Student: The target is archaeal elongation factor 1-beta: MGDVIVLIRVMPEDVGTDIEAIREEVKKRIPEGVRLRGLETKDIAFGLKAINVVVQMKDGAGGPDAVQQSFEKIPHVQSAEIMDMGLL

The starting antibody Fv, numbered sequentially along each chain, is: VH: QVQLVQSGAEVKKPGASVKVSCETSGYTFTSYSYSWVRQAPGHGLEWMGWIGRNPAYTNYAQKLQGRVTMTTDTSTSTAYMELRSLRSDDTAVYYCARSQGFFTPFEYWGQGTLVTVSS VL: DIQMTQSPSSVSASVGDRVTITCRASQGIDDFLAWFQHKPGKAPKLLIYAASNLQSGVPSRFSGSGSGTDFTLTISSLQPEDFATYYCQQAFDLTRTFGQGTRLEIK

The two are predicted to dock like this:
């Protein structure tokens, strides 16, 4: 079985949200067996930013959904959505 | 047979915008994502950005952020790239490329579209 | 951004020669590297993905190797149709950085 690579977009609650705090929480919440590949802040509109998170894991090793749900629980996060997924 | 057919060559003045189309056939358009890559004369290939199967999901090269917009039209199975505020160094051949997802290979490419920006 | 540096910038070789082109990443990218062939007037063509996997329809004289930061494309017996520019591309993070290209000239 190959690896699965997942792109997750984390949206903060509003424009005043401390983006750096969310980025640090993402790093802390990477489960065992999951590898953080990339973390990029993108401007959306009118000062609102999104955080694009790239993670890699073994196919069947705990699933992309567990990572997405962990990110949804970060304080001041409005949503965490799987934007893309591919088997390598 | 998978095909990606791009719109024809364009000549633009600095400050204008260009929108290049990439019309697809031979597969289910909505099962794939699209990247755009350009090559200026005398230069190498430069990745410009990507639009996902869900067209709300885009990721653009940092140097082009704010000037580029990528969209799709599922009714015509066509991907689009718009580059605004053109400069002379935007003169290039522009390619669309299909991939299953962001990190997967660029297996199929359009034929390229020359955009010339000159005063 | 992850920088991709190719070597050499150009190479001239005869039909039948073994040609090696290298690509170095500015940071570890595991095996997330592709090789492309680009001929004048044509779209780029995928040769190798995931560092060492030969794309369907690509002749077996092409091979790729490496992981981490150092990668190699090898053409085991150069053919006249192999005249082209070759690009490596990383697919590790949120960008798709290409190397600057290696121009391969026959004769």
């Amino acid at each position: 079985m190959g690896d699965v690579i997942v792109l997750i977009r984390v949206m903060p609650e509003d424009v005043g949200t401390d983006i750096e705090a969310i980025r640090e929480e993402v790093k802390k919440r990477i489960p065992e067996g999951v590898r953080l590949r990339g973390l990029e802040t993108k401007d959306i509109a009118f000062g609102l930013k999104a955080i694009n998170v790239v993670v890699q894991m073994k196919d069947g090793a705990g699933g992309p959904d567990a990572v997405q749900q962990s990110f949804e629980k970060i304080p001041h996060v409005q949503s965490a959505e799987i934007m893309d997924m591919g088997l390598l | 047979q998978v095909q990606l057919v791009q719109s024809g060559a364009e000549v633009k003045k600095p400050g204008a915008s260009v929108k290049v189309s990439c019309e697809t056939s031979g597969y289910t358009f909505t099962s794939y994502s699209y990247s755009w890559v350009r090559q200026a004369p005398g230069h190498g290939l430069e990745w410009m950005g990507w639009i996902g199967r869900n067209p709300a999901y885009t990721n653009y090269a940092q140097k082009l952020q704010g000037r580029v917009t990528m969209t799709t039209d599922t009714s015509t199975s066509t991907a689009y790239m718009e580059l605004r505020s053109l400069r002379s160094d935007d003169t290039a051949v522009y390619y669309c490329a299909r991939s299953q997802g962001f990190f997967t290979p660029f297996e199929y490419w359009g034929q390229g579209t020359l955009v010339t920006v000159s005063s | 951004d992850i920088q991709m540096t190719q070597s050499p910038s150009s190479v001239s070789a005869s039909v039948g020669d073994r040609v090696t082109i290298t690509c170095r990443a500015s940071q570890g990218i595991d095996d997330f590297l592709a090789w492309f062939q680009h001929k004048p007037g044509k779209a780029p063509k995928l040769l190798i993905y995931a560092a060492s996997n030969l794309q369907s329809g690509v002749p077996s004289r092409f091979s790729g190797s490496g992981s981490g930061t150092d990668f190699t494309l090898t053409i085991s017996s150069l053919q006249p149709e192999d005249f082209a520019t070759y690009y490596c591309q990383q697919a590790f993070d949120l960008t798709r950085t290409f190397g600057q290209g290696t121009r391969l000239e026959i004769k």

Tutor: Every structure and binding outcome here is a prediction from a modeled interface, not a measurement.

Student: If we mutate VL aspartate 30 to glutamate, should we expect the binder to improve?

Tutor: No, expect no meaningful change. Either acid forms a salt bridge with target Arg35, so the extra length seems to add little. The starting sequence remains the working design.

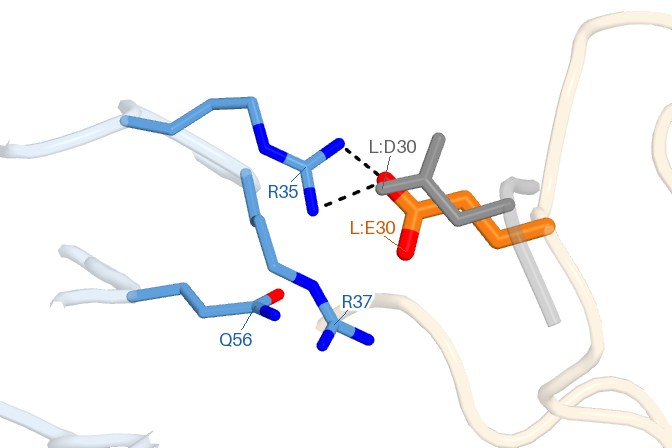
VL aspartate 30 to glutamate, with the old side chain gray, the new one orange and target Arg35 and Arg37 blue. Here and below, any dashes link polar atoms that lie close in one sampled model; the text counts only contacts that most of the models share.

Student: Does VH tyrosine 57 to tryptophan weaken the interaction?

Tutor: No, the predicted interaction is essentially unaffected. Both rings rest on target Met83. Tryptophan trades a hydrogen bond to target Glu81 for packing against it, and VL Phe92 gains contact with target Arg35. These may balance out, and tyrosine stays.

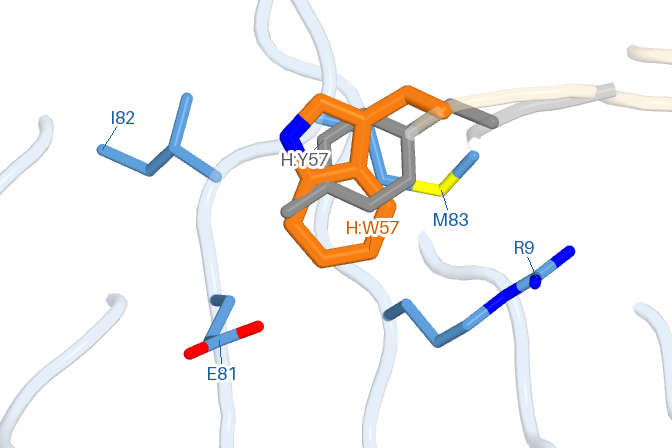
VH tyrosine 57 to tryptophan, beside target Glu81 and Met83.

Student: Does VH tyrosine 57 to phenylalanine, with VH phenylalanine 103 to tryptophan, reduce the hold on the target?

Tutor: Yes, the predicted hold is reduced. Phenylalanine lacks the hydroxyl that bonds to target Glu81, and tryptophan enlarges a ring lying against target Ile5 and Val54. The variant cannot be placed reliably, so contacts don't tell us which matters.

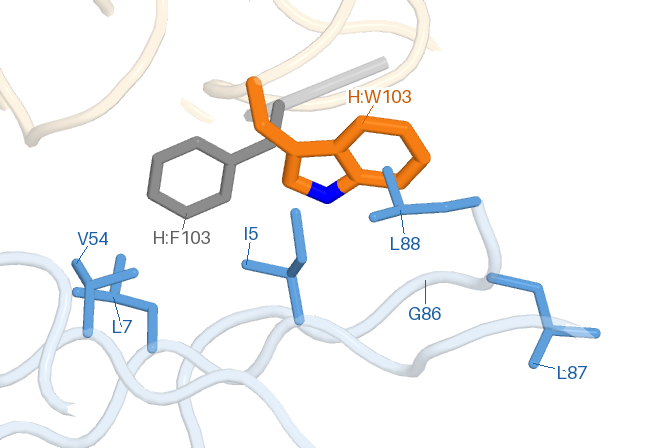
VH phenylalanine 103 to tryptophan, beside target Ile5 and Val54.

Student: Is binding preserved with VH glycine 101 to lysine?

Tutor: No, predicted binding is reduced. This CDR-H3 glycine just grazes target Asp84. A positive charge looks suitable there, but a long side chain may not fit. That is a guess, since the variant's placement is uncertain.

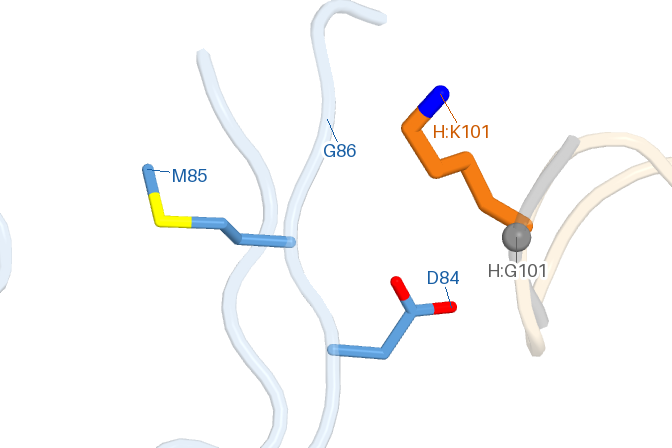
VH glycine 101 to lysine, beside target Asp84, Met85 and Gly86.

Student: Should we expect improvement from VH threonine 58 to methionine, VH phenylalanine 102 to lysine and VL phenylalanine 92 to arginine?

Tutor: No, expect little change. VH Met58 loses a faint contact with target Met83, and VL Arg92 only brushes target Arg37, where the ring packed. VH Lys102 keeps the hydrogen bond to target Asp84, which uses the binder's backbone.

The binder shifts, gaining contacts with target Leu7, Gly86 and Leu87 but losing others, including VH Arg53's salt bridge to target Asp84. The working design is unchanged.

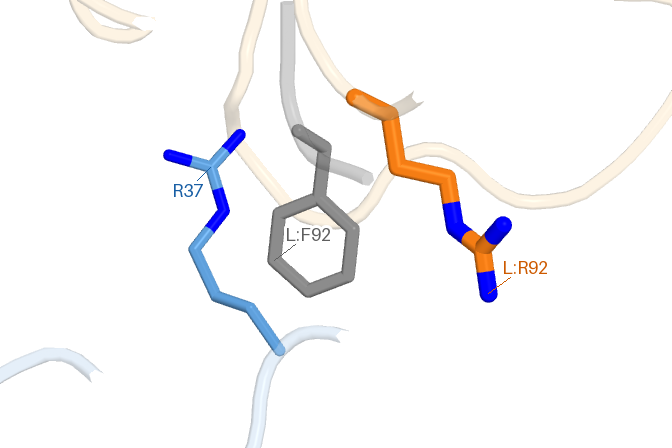
VL phenylalanine 92 to arginine, beside target Arg37.

Student: In VL, do phenylalanine 32 to lysine, phenylalanine 92 to tryptophan and leucine 94 to phenylalanine weaken the interaction?

Tutor: No, the modeled interaction is about the same. Lys32 gives up packing on target Arg37 and Leu88. However, Trp92 covers target Arg35 as well as Arg37, and Phe94 spreads beyond target Glu40 and Asn52 to Gly38, Leu39 and Val54. Gains may offset the loss, and none is kept.

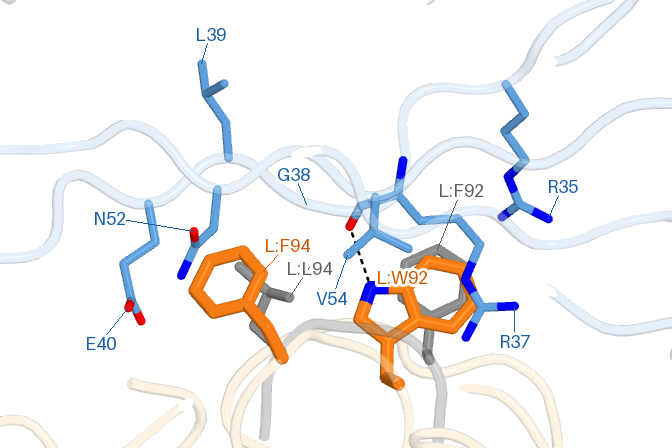
VL leucine 94 to phenylalanine and phenylalanine 92 to tryptophan, beside target Arg35, Arg37, Glu40 and Val54.

Student: Do VH arginine 53 to proline, VH phenylalanine 102 to methionine and VL isoleucine 29 to threonine loosen the hold?

Tutor: Yes, a looser hold is predicted. VH Arg53, in CDR-H2, pairs with target Asp84 and hydrogen-bonds to the backbone of target Met85. Proline can do neither, making it a suspect, but three mutations and no dependable structure leave the cause open.

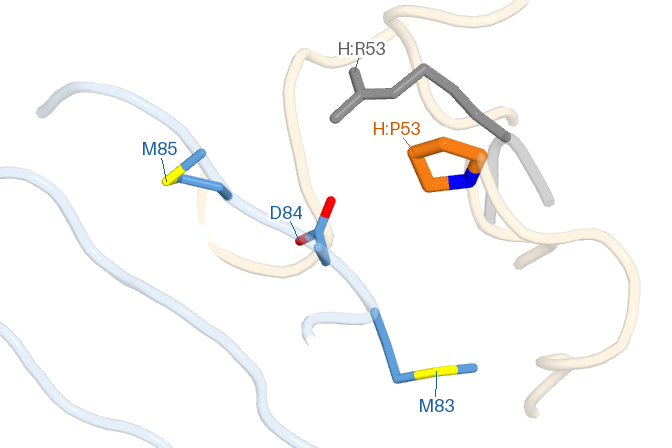
VH arginine 53 to proline, beside target Met83, Asp84 and Met85.

Student: Is binding preserved with VH arginine 53 to glutamate alone?

Tutor: No, it is predicted to fall. The new contacts are uncertain, but an acid replacing target Asp84's positive partner would plausibly turn attraction into repulsion.

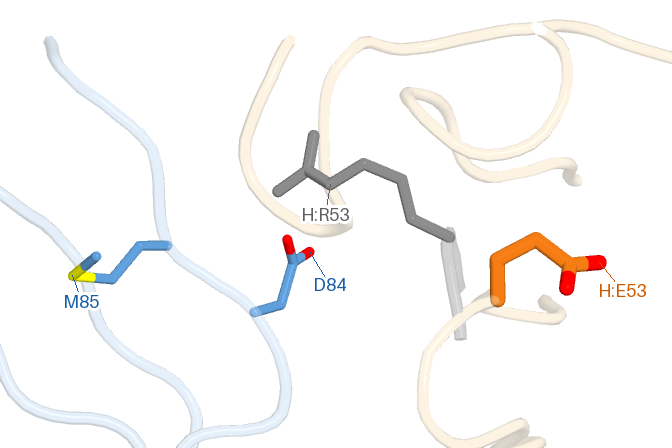
VH arginine 53 to glutamate, beside target Asp84 and Met85.

Student: If we introduce VL aspartate 93 to glutamate, should the binder improve?

Tutor: No, expect no real difference. This CDR-L3 aspartate has no consistent target contact, and glutamate only skims target Arg37, with no salt bridge. We still work from the starting sequence.

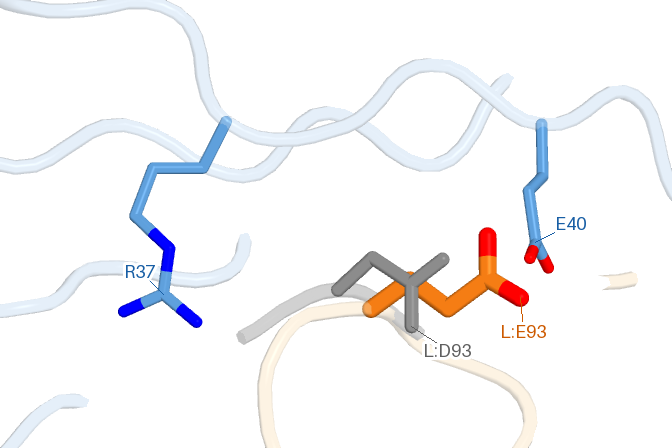
VL aspartate 93 to glutamate, beside target Arg37 and Glu40.

Student: Do VH arginine 53 to lysine, VH glycine 101 to serine and VL aspartate 30 to glutamate weaken the interaction?

Tutor: No, the predicted interaction tightens, and this becomes the working design. VH Lys53 keeps the salt bridge to target Asp84, though not the bond to Met85, and VL Glu30 still pairs with target Arg35. VH Ser101 lightly meets target Asp84, Met85 and Gly86, perhaps fitting because it is small.

Elsewhere, VH Gln100 gains a hydrogen bond to target Leu87's backbone, while VH Tyr57 loses its bond to target Glu81. VL Glu30 was neutral alone, which hints at the VH pair, but neither is isolated.

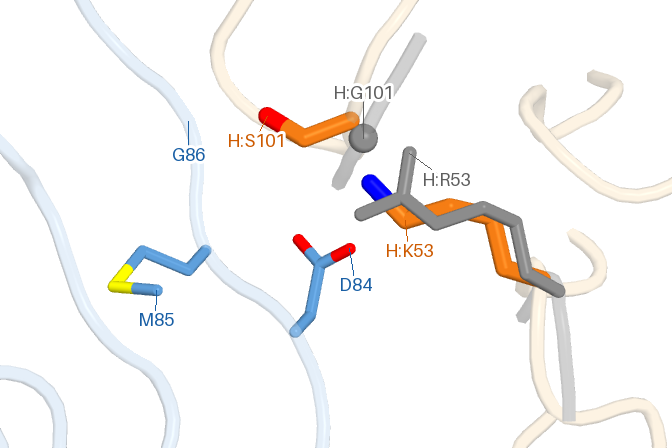
VH arginine 53 to lysine and glycine 101 to serine, beside target Asp84, Met85 and Gly86.

Student: Do VH glutamine 100 to asparagine, VH phenylalanine 103 to tyrosine and VL glutamate 30 to glycine reduce the hold?

Tutor: Yes, the modeled hold is reduced, so they are dropped. The shorter VH Asn100 loses the bond to target Leu87, VL Gly30 cannot pair with target Arg35, and VL Phe92 loses a backbone hydrogen bond to target Arg37. VH Tyr103 still lies against target Ile5 and Val54, so the lost polar contacts seem the likelier cause.

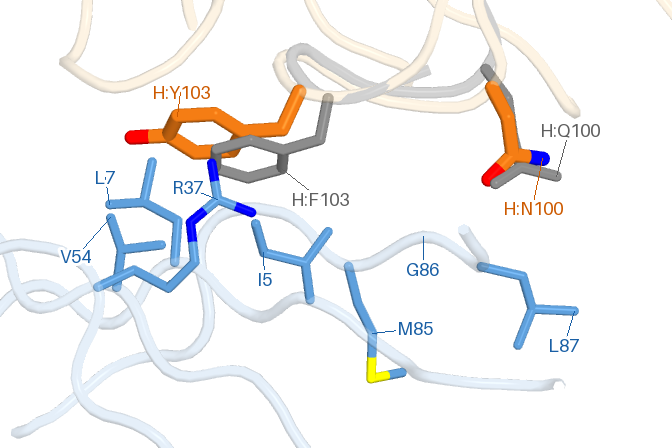
VH phenylalanine 103 to tyrosine and glutamine 100 to asparagine, beside target Ile5, Val54 and Leu87.

Student: Is binding preserved with VH serine 101 to asparagine and VL phenylalanine 92 to tyrosine?

Tutor: Yes, predicted binding is essentially preserved. VH Asn101 makes the same light contacts as serine, and VL Tyr92 retains the packing and backbone bond with target Arg37. The binder shifts, trading the hydrogen bond to target Leu87 for others to Lys42, Asn52 and Glu81. Neither mutation is carried forward.

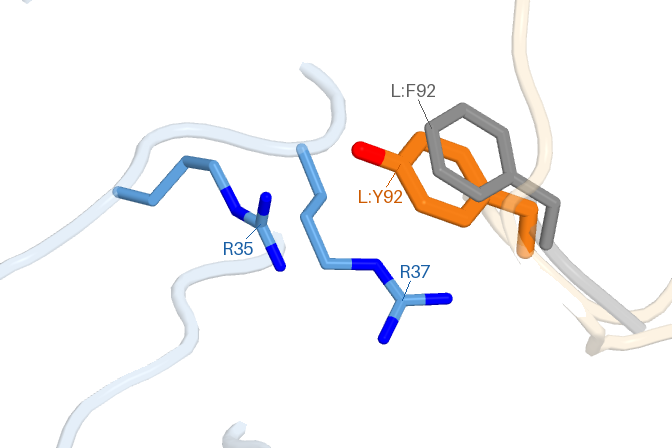
VL phenylalanine 92 to tyrosine, beside target Arg35 and Arg37.

Student: Should we expect a gain from VH tyrosine 57 to glycine, VH phenylalanine 103 to tryptophan and VL phenylalanine 92 to tyrosine?

Tutor: No, expect much the same binding. VH Gly57 gives up the ring's packing on target Leu7 and Met83. VH Trp103 keeps target Ile5 and exchanges Val54 for Leu87 and Leu88, while VL Tyr92 behaves like phenylalanine. The binder moves, losing the bond to target Leu87, but new bonds to target Arg9 and Asn52 may compensate. The working design stays.

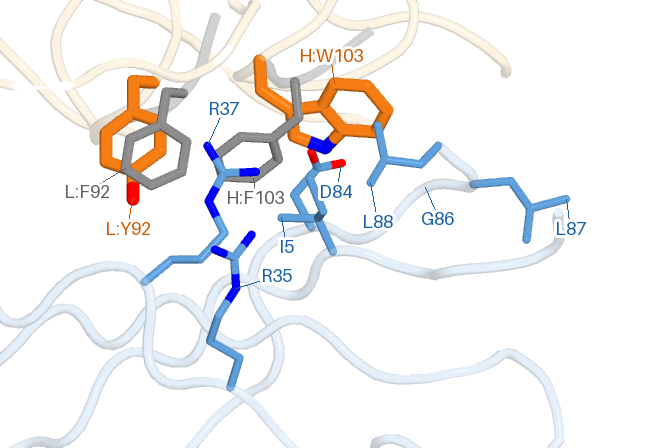
VH phenylalanine 103 to tryptophan and VL phenylalanine 92 to tyrosine, beside target Ile5, Arg37, Leu87 and Leu88.

Student: Does VH phenylalanine 103 to tryptophan, with VL aspartate 93 to leucine, weaken the interaction?

Tutor: No, it is predicted to tighten, and both join the working design. Where aspartate hardly reached target Arg37, VL Leu93 packs against Arg37, Gly38 and Val54. VH Trp103 leaves target Val54 to cover Gly86 and Leu87 alongside Ile5. Leucine may fill the nonpolar patch that the ring vacates, though their contributions cannot be separated.

Hydrogen bonds also form to target Asn52 and Lys42, while the bond to target Leu87 and VH Trp50's packing on target Asp84 disappear.

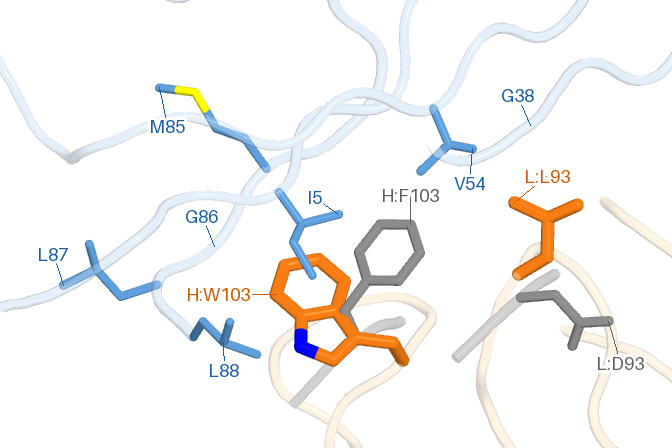
VH phenylalanine 103 to tryptophan and VL aspartate 93 to leucine, beside target Ile5, Gly38, Val54 and Leu87.

Student: Does VH tyrosine 57 to phenylalanine, by itself, reduce the hold?

Tutor: No, the predicted hold becomes firmer, and the mutation is kept. The ring loses its hydrogen bond to target Asn52 but still packs against Leu7, Asn52 and Met83. Target Asp84 regains VH Trp50 and gains a hydrogen bond from VH Ser101. Removing the hydroxyl may let these loops settle better.

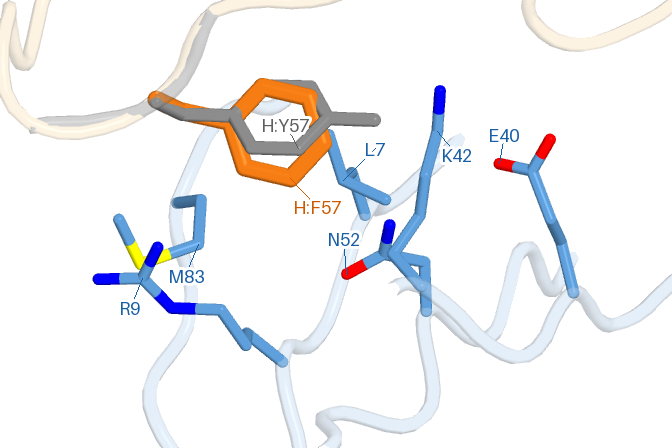
VH tyrosine 57 to phenylalanine, beside target Leu7, Asn52 and Met83.

Student: Which design is best overall?

Tutor: This one, carrying VH Lys53, Phe57, Ser101 and Trp103 with VL Glu30 and Leu93. It is predicted to bind far better than the start, with a confidently modeled interface: VH: QVQLVQSGAEVKKPGASVKVSCETSGYTFTSYSYSWVRQAPGHGLEWMGWIGKNPAFTNYAQKLQGRVTMTTDTSTSTAYMELRSLRSDDTAVYYCARSQSFWTPFEYWGQGTLVTVSS VL: DIQMTQSPSSVSASVGDRVTITCRASQGIEDFLAWFQHKPGKAPKLLIYAASNLQSGVPSRFSGSGSGTDFTLTISSLQPEDFATYYCQQAFLLTRTFGQGTRLEIK

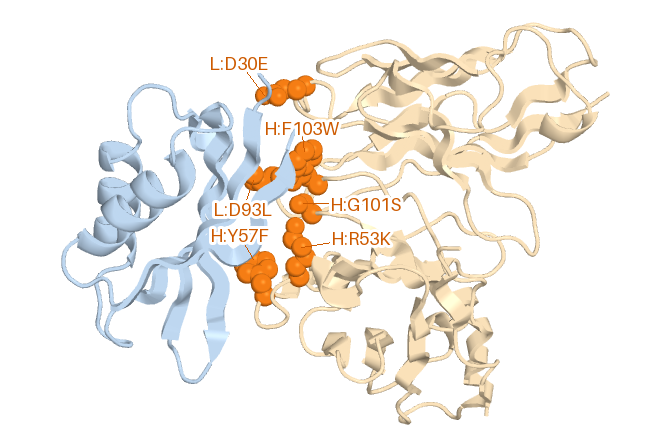
The final complex, with the target pale blue, the binder pale orange and the mutated side chains as orange spheres.

Student: What does this target want from a binder?

Tutor: The predictions favor complementary charges at two sites on its strands. Target Asp84 takes a positive residue at VH 53, supported by hydrogen bonds from VH Ser101 and the backbone of VH Phe102. Target Arg35 and Arg37 take an acid at VL 30.

They also favor nonpolar cover over target Ile5, Leu7, Val54, Met83, Leu87 and Leu88, supplied by rings at VH 50, 57, 102 and 103 and VL 32, and leucines at VL 93 and 94. Another ring, at VL 92, lies on target Arg37.

They argue against an acid at VH 53 or lysine at VH 101 and, less certainly, proline at VH 53 or removing the VL 30 acid. Context matters too: VH Phe57 and Trp103 together lower predicted binding in the starting design, yet both belong to the best one.